Antibody Fv design against a Planctomycetota 4a-hydroxytetrahydrobiopterin dehydratase

The target was 4a-hydroxytetrahydrobiopterin dehydratase from Planctomycetota, possibly a single domain of the protein.

Target sequence: MTERKRCKPCEGGVPKLTPAEAVEQGKETPLWEIDDESLAITRTFKCNRFTDAVELINKIAEIAEDQGHHPDLHLTGYRNLKVLLTTHAISGLSENDFIVAGDIDRVCGS

Starting Fv: VH: QVQLVQSGAEVKKPGSSVKVSCKASGYDFSEYRMHWVRQAPGQGLEWIGWIYPLLDAIEYNEKFKGKATITADESTNTAYMELSSLRSEDTAVYYCARAKFTSPDAYWGQGTLVTVSS VL: DIQMTQSPSTLSASVGDRVTITCRSSQSLLVKPNLYYLEWYQQKPGKAPKLLIYKASSLASGVPARFSGSGSGTEFTLTISSLQPDDFATYYCFQQYASPLTFGQGTKVEVK

This is the structural model for those sequences.
């Protein structure tokens, strides 16, 4: 695990990562899938119980509020949590997406 | 089967606007980018922008910012492109396209001819 | 902006000929080893473009095996090994590496 990084505000006008840059950043978060168009990263968690999935959501929420960068959270089938990270202001990926992904991996003991 | 069906040809006067529709069927509309591409008579292809409902994201070619407005209606699986302040050089065929870079399949609408003349 | 330059602009050929079209990008389209965000399209008059090649070298669904793509970095080629009557058309390369997404200016393949 690398030392924790801080998200920086990423407002419009800052260019999104290129596909090559996204692949390079993804080496630090290998459990996260970069989508085919290099616009988002995802990781799916299959929890044991519904309450385990909700607990994970709450841990992710604390990370997101602390970093000021928020993923999409999709809980389906009572225990399958899909976490999607993208930077809406730039319609693509930023370093912040990978920072939050790394924080989530650290909390999960990856 | 995937289909993209566009609205019919339009004849417009300079200074007016036009809204072209692209109704999608046969796939999960929100999961793919919808591109808009134009082709002026006798000319090549030019990318205008895309909308990606899953990510609530949109991107324009800078050349078309202020000219084109791309929207989507997920309840009807329809993408729209509005062209404002029409000029004669906006005369072209406008295509919608669903293409995913890593997919062996690409789907294009039939094209919508927009003619701007006095 | 990534400029996509095709050559030649027009090509006269006969049925049976081997045809090669070149596309050069102003920047590398390499994403990771052996992955390039480059496509080839065929367009006939009055019709929408048809995908021929994706990822620089992968054949699209339903496209005859006489079509192939190759190249790397900034230089890519589309080859038709034995031109058929159905292949007289205009061909475009297209990059999806960086915004704005850009097409080459096109190469018209016409009857000699």
């Amino acid at each position: 695990m690398t030392e924790r990084k801080r998200c920086k505000p990423c407002e419009g006008g800052v260019p999104k990562l290129t596909p090559a840059e996204a692949v390079e950043q993804g080496k630090e978060t290998p459990l996260w899938e970069i989508d085919d168009e290099s616009l988002a990263i995802t990781r799916t968690f299959k929890c044991n119980r519904f309450t385990d999935a909700v607990e994970l959501i709450n841990k992710i929420a604390e990370i997101a509020e602390d970093q000021g960068h928020h993923p999409d959270l999709h809980l389906t089938g009572y225990r399958n949590l899909k976490v999607l990270l993208t930077t809406h202001a730039i319609s693509g990926l930023s370093e912040n997406d990978f920072i939050v992904a790394g924080d989530i991996d650290r909390v999960c003991g990856s | 089967q995937v289909q993209l069906v566009q609205s019919g040809a339009e004849v417009k006067k300079p200074g007016s606007s036009v809204k072209v529709s692209c109704k999608a069927s046969g796939y999960d509309f929100s999961e793919y980018r919808m591109h808009w591409v134009r082709q002026a008579p006798g000319q090549g292809l030019e990318w205008i922008g895309w909308i990606y409902p899953l990510l609530d994201a949109i991107e324009y070619n800078e050349k078309f910012k202020g000219k084109a407005t791309i929207t989507a209606d997920e309840s009807t699986n329809t993408a729209y492109m509005e062209l404002s302040s029409l000029r004669s050089e906006d005369t072209a065929v406008y295509y919608c396209a669903r293409a995913k870079f890593t997919s062996p399949d690409a789907y294009w609408g039939q094209g919508t001819l927009v003619t701007v003349s006095s | 902006d990534i400029q996509m330059t095709q050559s030649p602009s027009t090509l006269s050929a006969s049925v049976g000929d081997r045809v090669t079209i070149t596309c050069r990008s102003s920047q590398s389209l390499l994403v990771k080893p052996n992955l390039y965000y480059l496509e080839w399209y065929q367009q006939k008059p009055g019709k929408a473009p048809k995908l021929l090649i994706y990822k620089a070298s992968s054949l699209a669904s339903g496209v005859p095996a006489r079509f192939s793509g190759s190249g790397s970095g900034t230089e890519f080629t589309l080859t038709i090994s034995s031109l058929q009557p159905d292949d007289f058309a205009t061909y475009y390369c297209f990059q999806q590496y960086a915004s704005p997404l850009t097409f080459g200016q096109g190469t018209k393949v016409e009857v000699k």

All structures and binding outcomes here were computed from modeled complexes, and none was measured. Numbering runs sequentially along each chain, with antibody residues marked heavy or light.

The site on the target included a loop from D36 to A40 with an acidic start, K16 and T18 leading into a helix bearing P19, A20 and V23, and strand residue L84 followed by loop residues T86, H88 and S91. Each mutant was compared with the parent sequence, the best design up to that point.

Incorporating heavy R33I, in CDR-H1, was predicted to boost affinity. The arginine had formed a salt bridge with target E37 and leaned on L39. Isoleucine kept only the contact with E37, while light Y97 reached target A20. A compact nonpolar group may have suited this spot better than a long charged one. The mutant became the parent sequence.

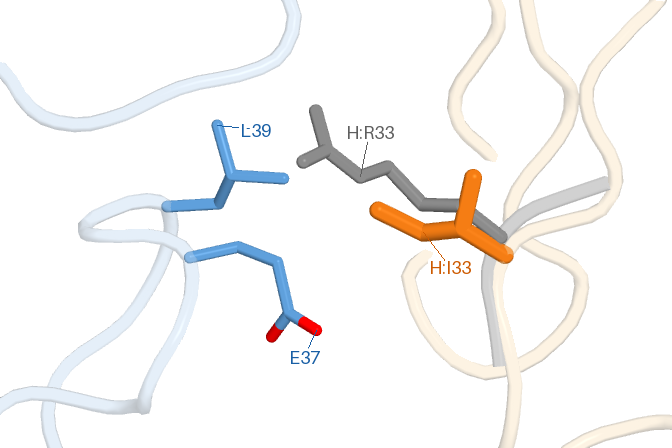
Heavy R33I beside target E37 and L39, with the old side chain gray, the new one orange and target residues blue. The close-ups each come from a single predicted structure, whose polar contacts are dashed; the text follows the consensus of the predictions, so the two can differ.

Heavy L55F, in CDR-H2, came out far weaker than the parent sequence in the prediction. Leucine had nestled against target L39, A40 and L84, with a backbone hydrogen bond to H88. The mutant could not be placed reliably on the target, so its contacts were unknown, and it was dropped.

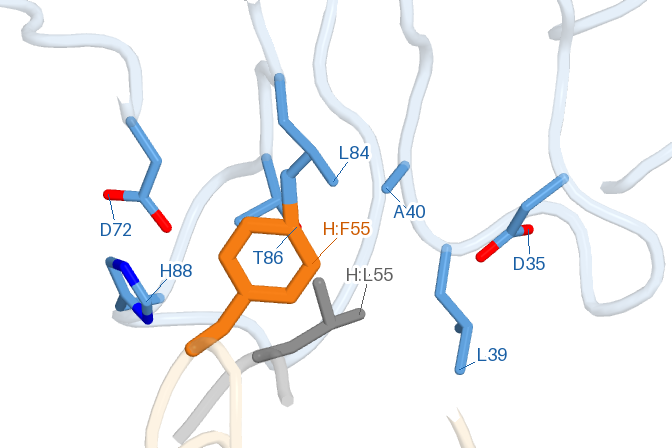
Heavy L55F with target L39, A40, L84 and H88.

Once light Q96H was made, in CDR-L3, the binder was expected to grip the target more tightly. Glutamine had no consistent partner, whereas histidine hydrogen-bonded to target E37. The heavy F101 backbone also bonded to E37 and light K32 met target V23, though light Y97 left A20. Better pairing of the acidic loop probably helped, and the mutation was kept.

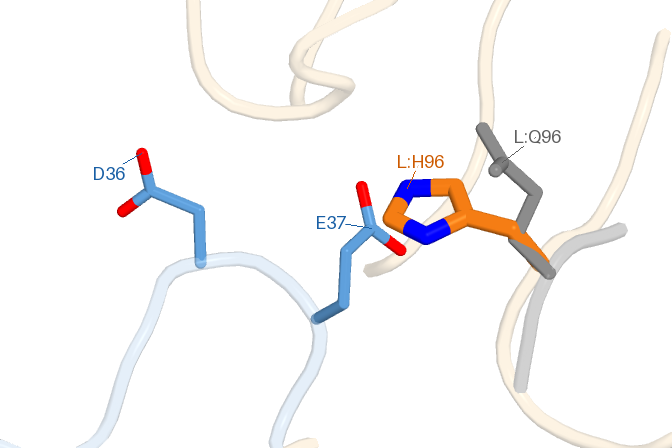
Light Q96H with target D36 and E37.

With the updated parent sequence as the baseline, heavy L55F again lowered predicted affinity sharply. This time phenylalanine retained the leucine's contacts with target A40, L84 and T86 and the backbone bond to H88, but lost L39. The rigid ring apparently fitted this largely nonpolar patch less well than a branched chain. Leucine stayed.

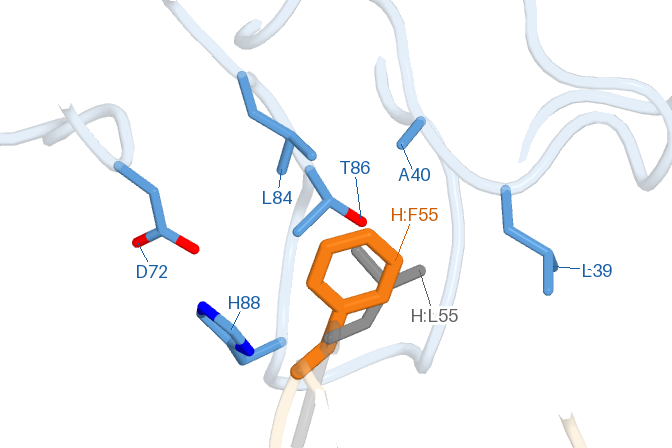
Heavy L55F with target L39, A40, L84, T86 and H88.

In silico, light Y37F, in CDR-L1, left affinity about the same. Removing the hydroxyl cost the hydrogen bonds to target S38 and the D36 backbone, while the ring stayed against P19 and light Y97 regained A20. Those bonds seemed to add little net benefit. Tyrosine was retained.

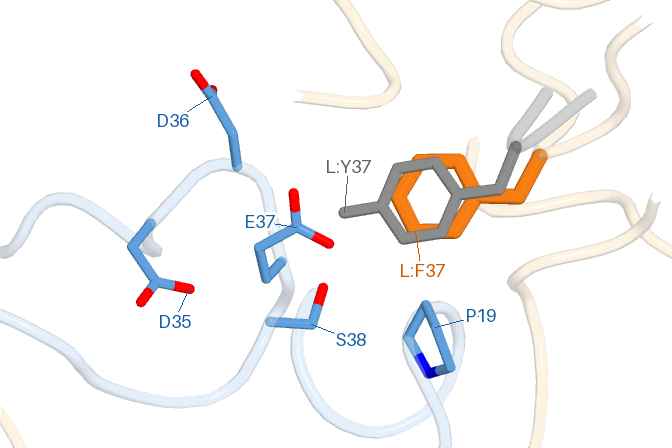
Light Y37F with target P19, D36 and S38.

Following light Y37R, the modeled complex showed essentially unchanged binding. Arginine preserved the tyrosine's partners and also lay along target E37, bonding to its backbone. However, heavy F101 lost its own bond to E37, and light K32 left target V23. Gains and losses may have canceled, and the parent sequence stood.

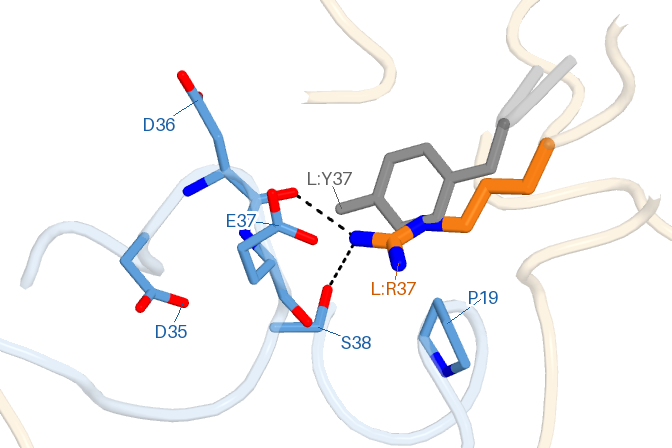
Light Y37R with target P19, D36, E37 and S38.

Incorporating heavy L54I, in CDR-H2, was not predicted to alter affinity. Leucine had rested on target L84, while isoleucine only grazed D72. The L84 contact from this position therefore looked dispensable. The mutation was not kept.

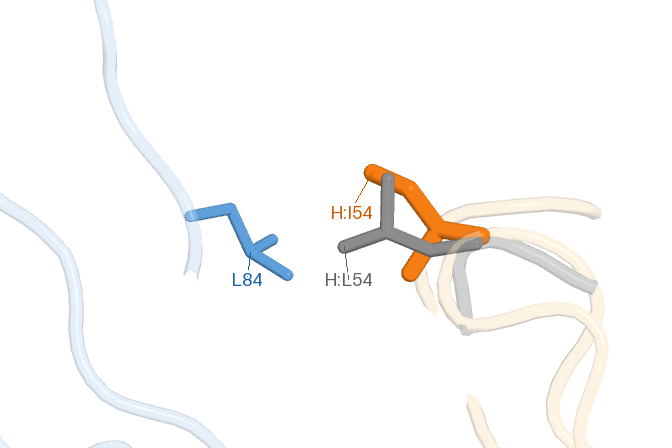
Heavy L54I with target L84.

Against the parent sequence, heavy E59W, in CDR-H2, was computed to be much weaker. Glutamate had formed a salt bridge with target K16, and tryptophan instead lay against I90 and S91. The added nonpolar contact apparently could not replace the charge pair, and the mutant was discarded.

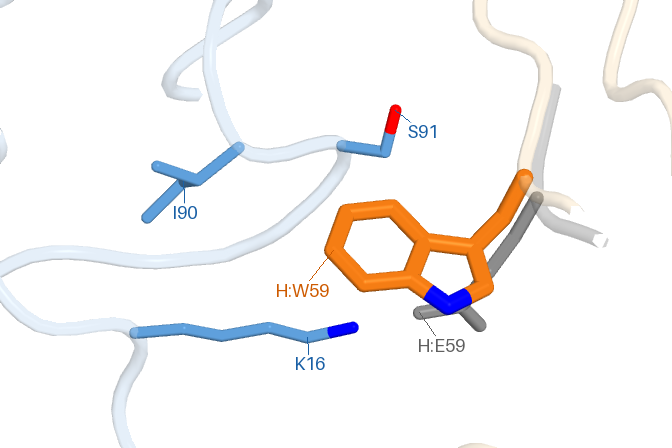
Heavy E59W with target K16, I90 and S91.

With heavy A57K made, also in CDR-H2, the binder was expected to hold the target far more loosely. Alanine had sat against target S91. Lysine touched both S91 and H88, but heavy L55 lost target L39 and A40, suggesting that the longer, charged side chain pushed the loop out of place. Alanine remained.

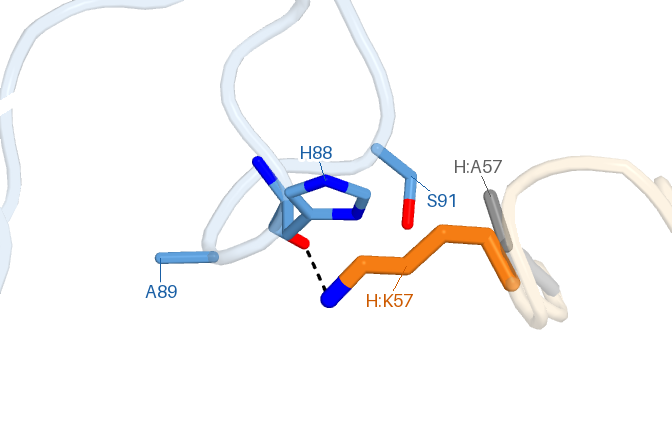
Heavy A57K with target H88, A89 and S91.

Relative to the parent sequence, heavy F101R, in CDR-H3, raised predicted affinity. Phenylalanine had touched target E37 and bonded to it through the backbone, whereas arginine lay along it and formed a salt bridge. Light Y97 regained target A20, while light K32 left V23 and light Y37 lost its hydrogen bonds. The charge pairing plausibly outweighed these losses, and the mutation was carried forward.

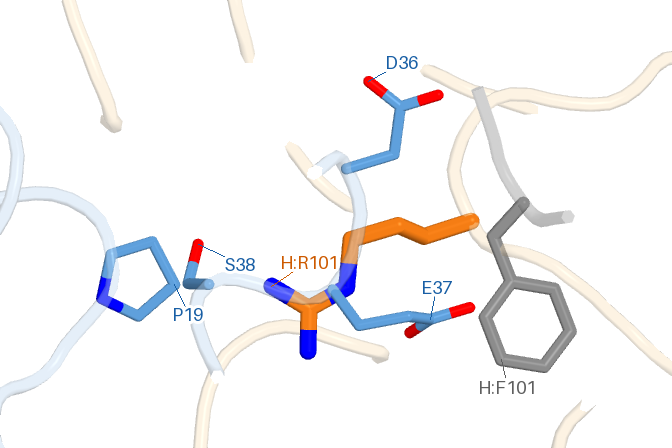
Heavy F101R with target P19, D36, E37 and S38.

In silico, heavy I33K lowered affinity greatly. Lysine added a salt bridge with target E37 where isoleucine had simply touched it. Heavy R101 lost its own bridge and came against target D36, and light Y97 left A20. The positive charges may have competed for E37, although the earlier result with arginine suggested that heavy 33 disfavored a basic residue anyway. Isoleucine stayed.

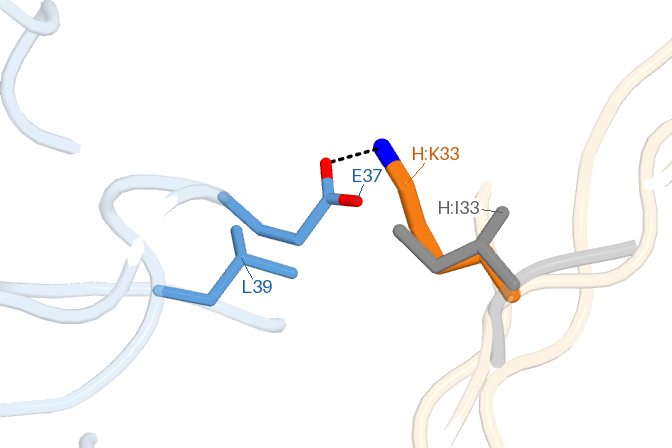
Heavy I33K with target E37 and L39.

Following light Y97P, in CDR-L3, the complex showed severely impaired predicted binding. Tyrosine had hydrogen-bonded to target T18 and covered T18, P19 and A20. Proline only brushed T18 and P19, though light K32 reached target V23. Proline lacks the reach and hydroxyl of tyrosine and may also have distorted the loop. It was rejected.

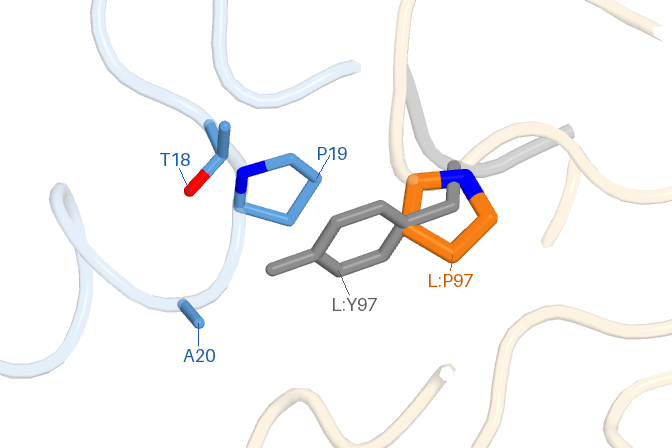
Light Y97P with target T18, P19 and A20.

Incorporating heavy I33L was predicted to make little difference to affinity. Leucine touched target E37 as isoleucine had, and heavy R101 added contact with target D36. Either aliphatic shape seemed acceptable, and the parent sequence was unchanged.

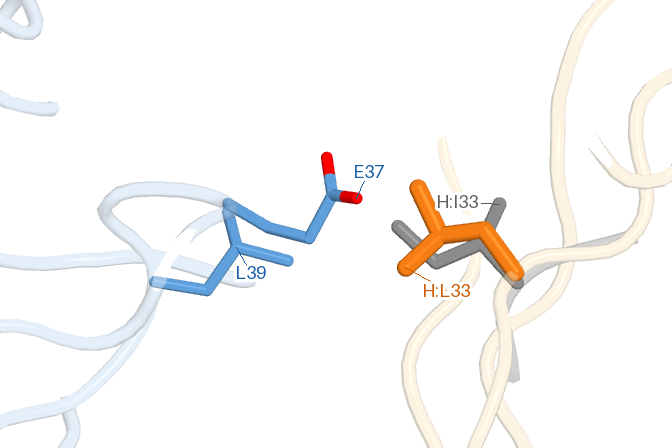
Heavy I33L with target E37 and L39.

Heavy D56Q, in CDR-H2, was roughly equivalent to the parent sequence in the model. Aspartate had only skimmed target H88, and glutamine found no lasting partner, as expected of a peripheral position. It was not adopted.

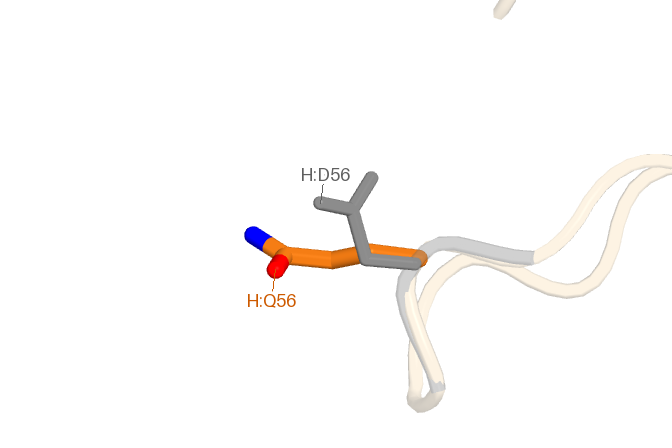
Heavy D56Q, with no target residue near enough to be drawn.

Once light K32T was made, in CDR-L1, the binder was expected to grip about as tightly as before. Threonine settled against target V23, which lysine had only just reached. This extra contact seemed to matter little, and lysine was retained.

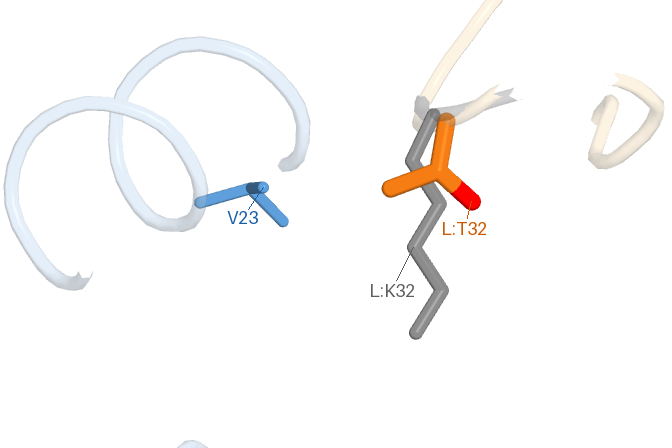
Light K32T with target V23.

With the parent sequence as the baseline, light V31L, in CDR-L1, lowered computed affinity steeply. Leucine kept the valine's contact with target P19 and extended to V23, while heavy R101 met target D36. But light Y37 lost P19, and light Y97 lost its contact and hydrogen bond with target T18. The larger side chain probably displaced both tyrosines, and valine stayed.

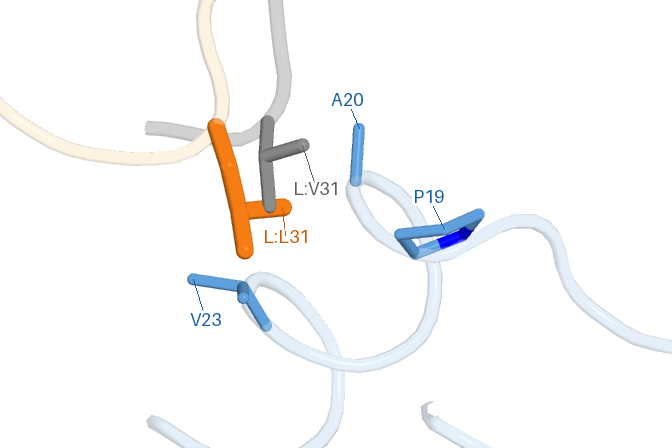
Light V31L with target P19, A20 and V23.

In silico, heavy E59D had little effect on affinity. The shorter acid still formed the salt bridge with target K16, although light Y97 left A20. Together with the tryptophan result, this suggested that charge mattered more than exact length. Glutamate was kept.

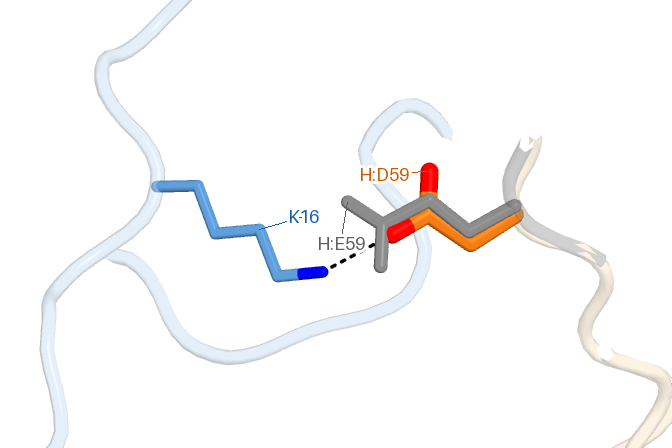
Heavy E59D with target K16.

The best design combined heavy R33I/F101R with light Q96H. It was predicted to bind far better than the starting Fv, with a confidently modeled interface.

Final Fv: VH: QVQLVQSGAEVKKPGSSVKVSCKASGYDFSEYIMHWVRQAPGQGLEWIGWIYPLLDAIEYNEKFKGKATITADESTNTAYMELSSLRSEDTAVYYCARAKRTSPDAYWGQGTLVTVSS VL: DIQMTQSPSTLSASVGDRVTITCRSSQSLLVKPNLYYLEWYQQKPGKAPKLLIYKASSLASGVPARFSGSGSGTEFTLTISSLQPDDFATYYCFQHYASPLTFGQGTKVEVK

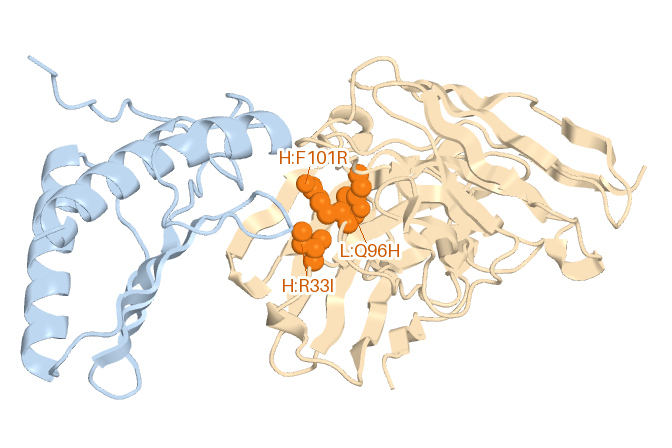
The final complex, with the target pale blue, the binder pale orange and side chains that differ from the start as orange spheres.

At the target's acidic loop, the predictions favored positive charge from CDR-H3, with heavy R101 pairing with E37 and heavy K100 with D36, supported by heavy T102. Nearby, they favored isoleucine or leucine at heavy 33 over a basic residue. Light H96 was favored over glutamine, although its bond to target E37 was not evident in the final model.

Around target L39, A40 and L84, they favored leucine at heavy 55, with heavy W50 and Y52 also covering L39. Heavy 57 did best small, beside the heavy I58 backbone bond to target S91, and heavy 59 did best acidic, facing target K16. At target T18 and P19, the preference was for a compact valine at light 31 and tyrosine at light 97. Heavy 54 and 56 and light 32 and 37 tolerated the changes tried. The predictions argued against extra bulk at heavy 55, heavy 57 or light 31, against proline at light 97, and against trading the target K16 salt bridge for a large aromatic side chain.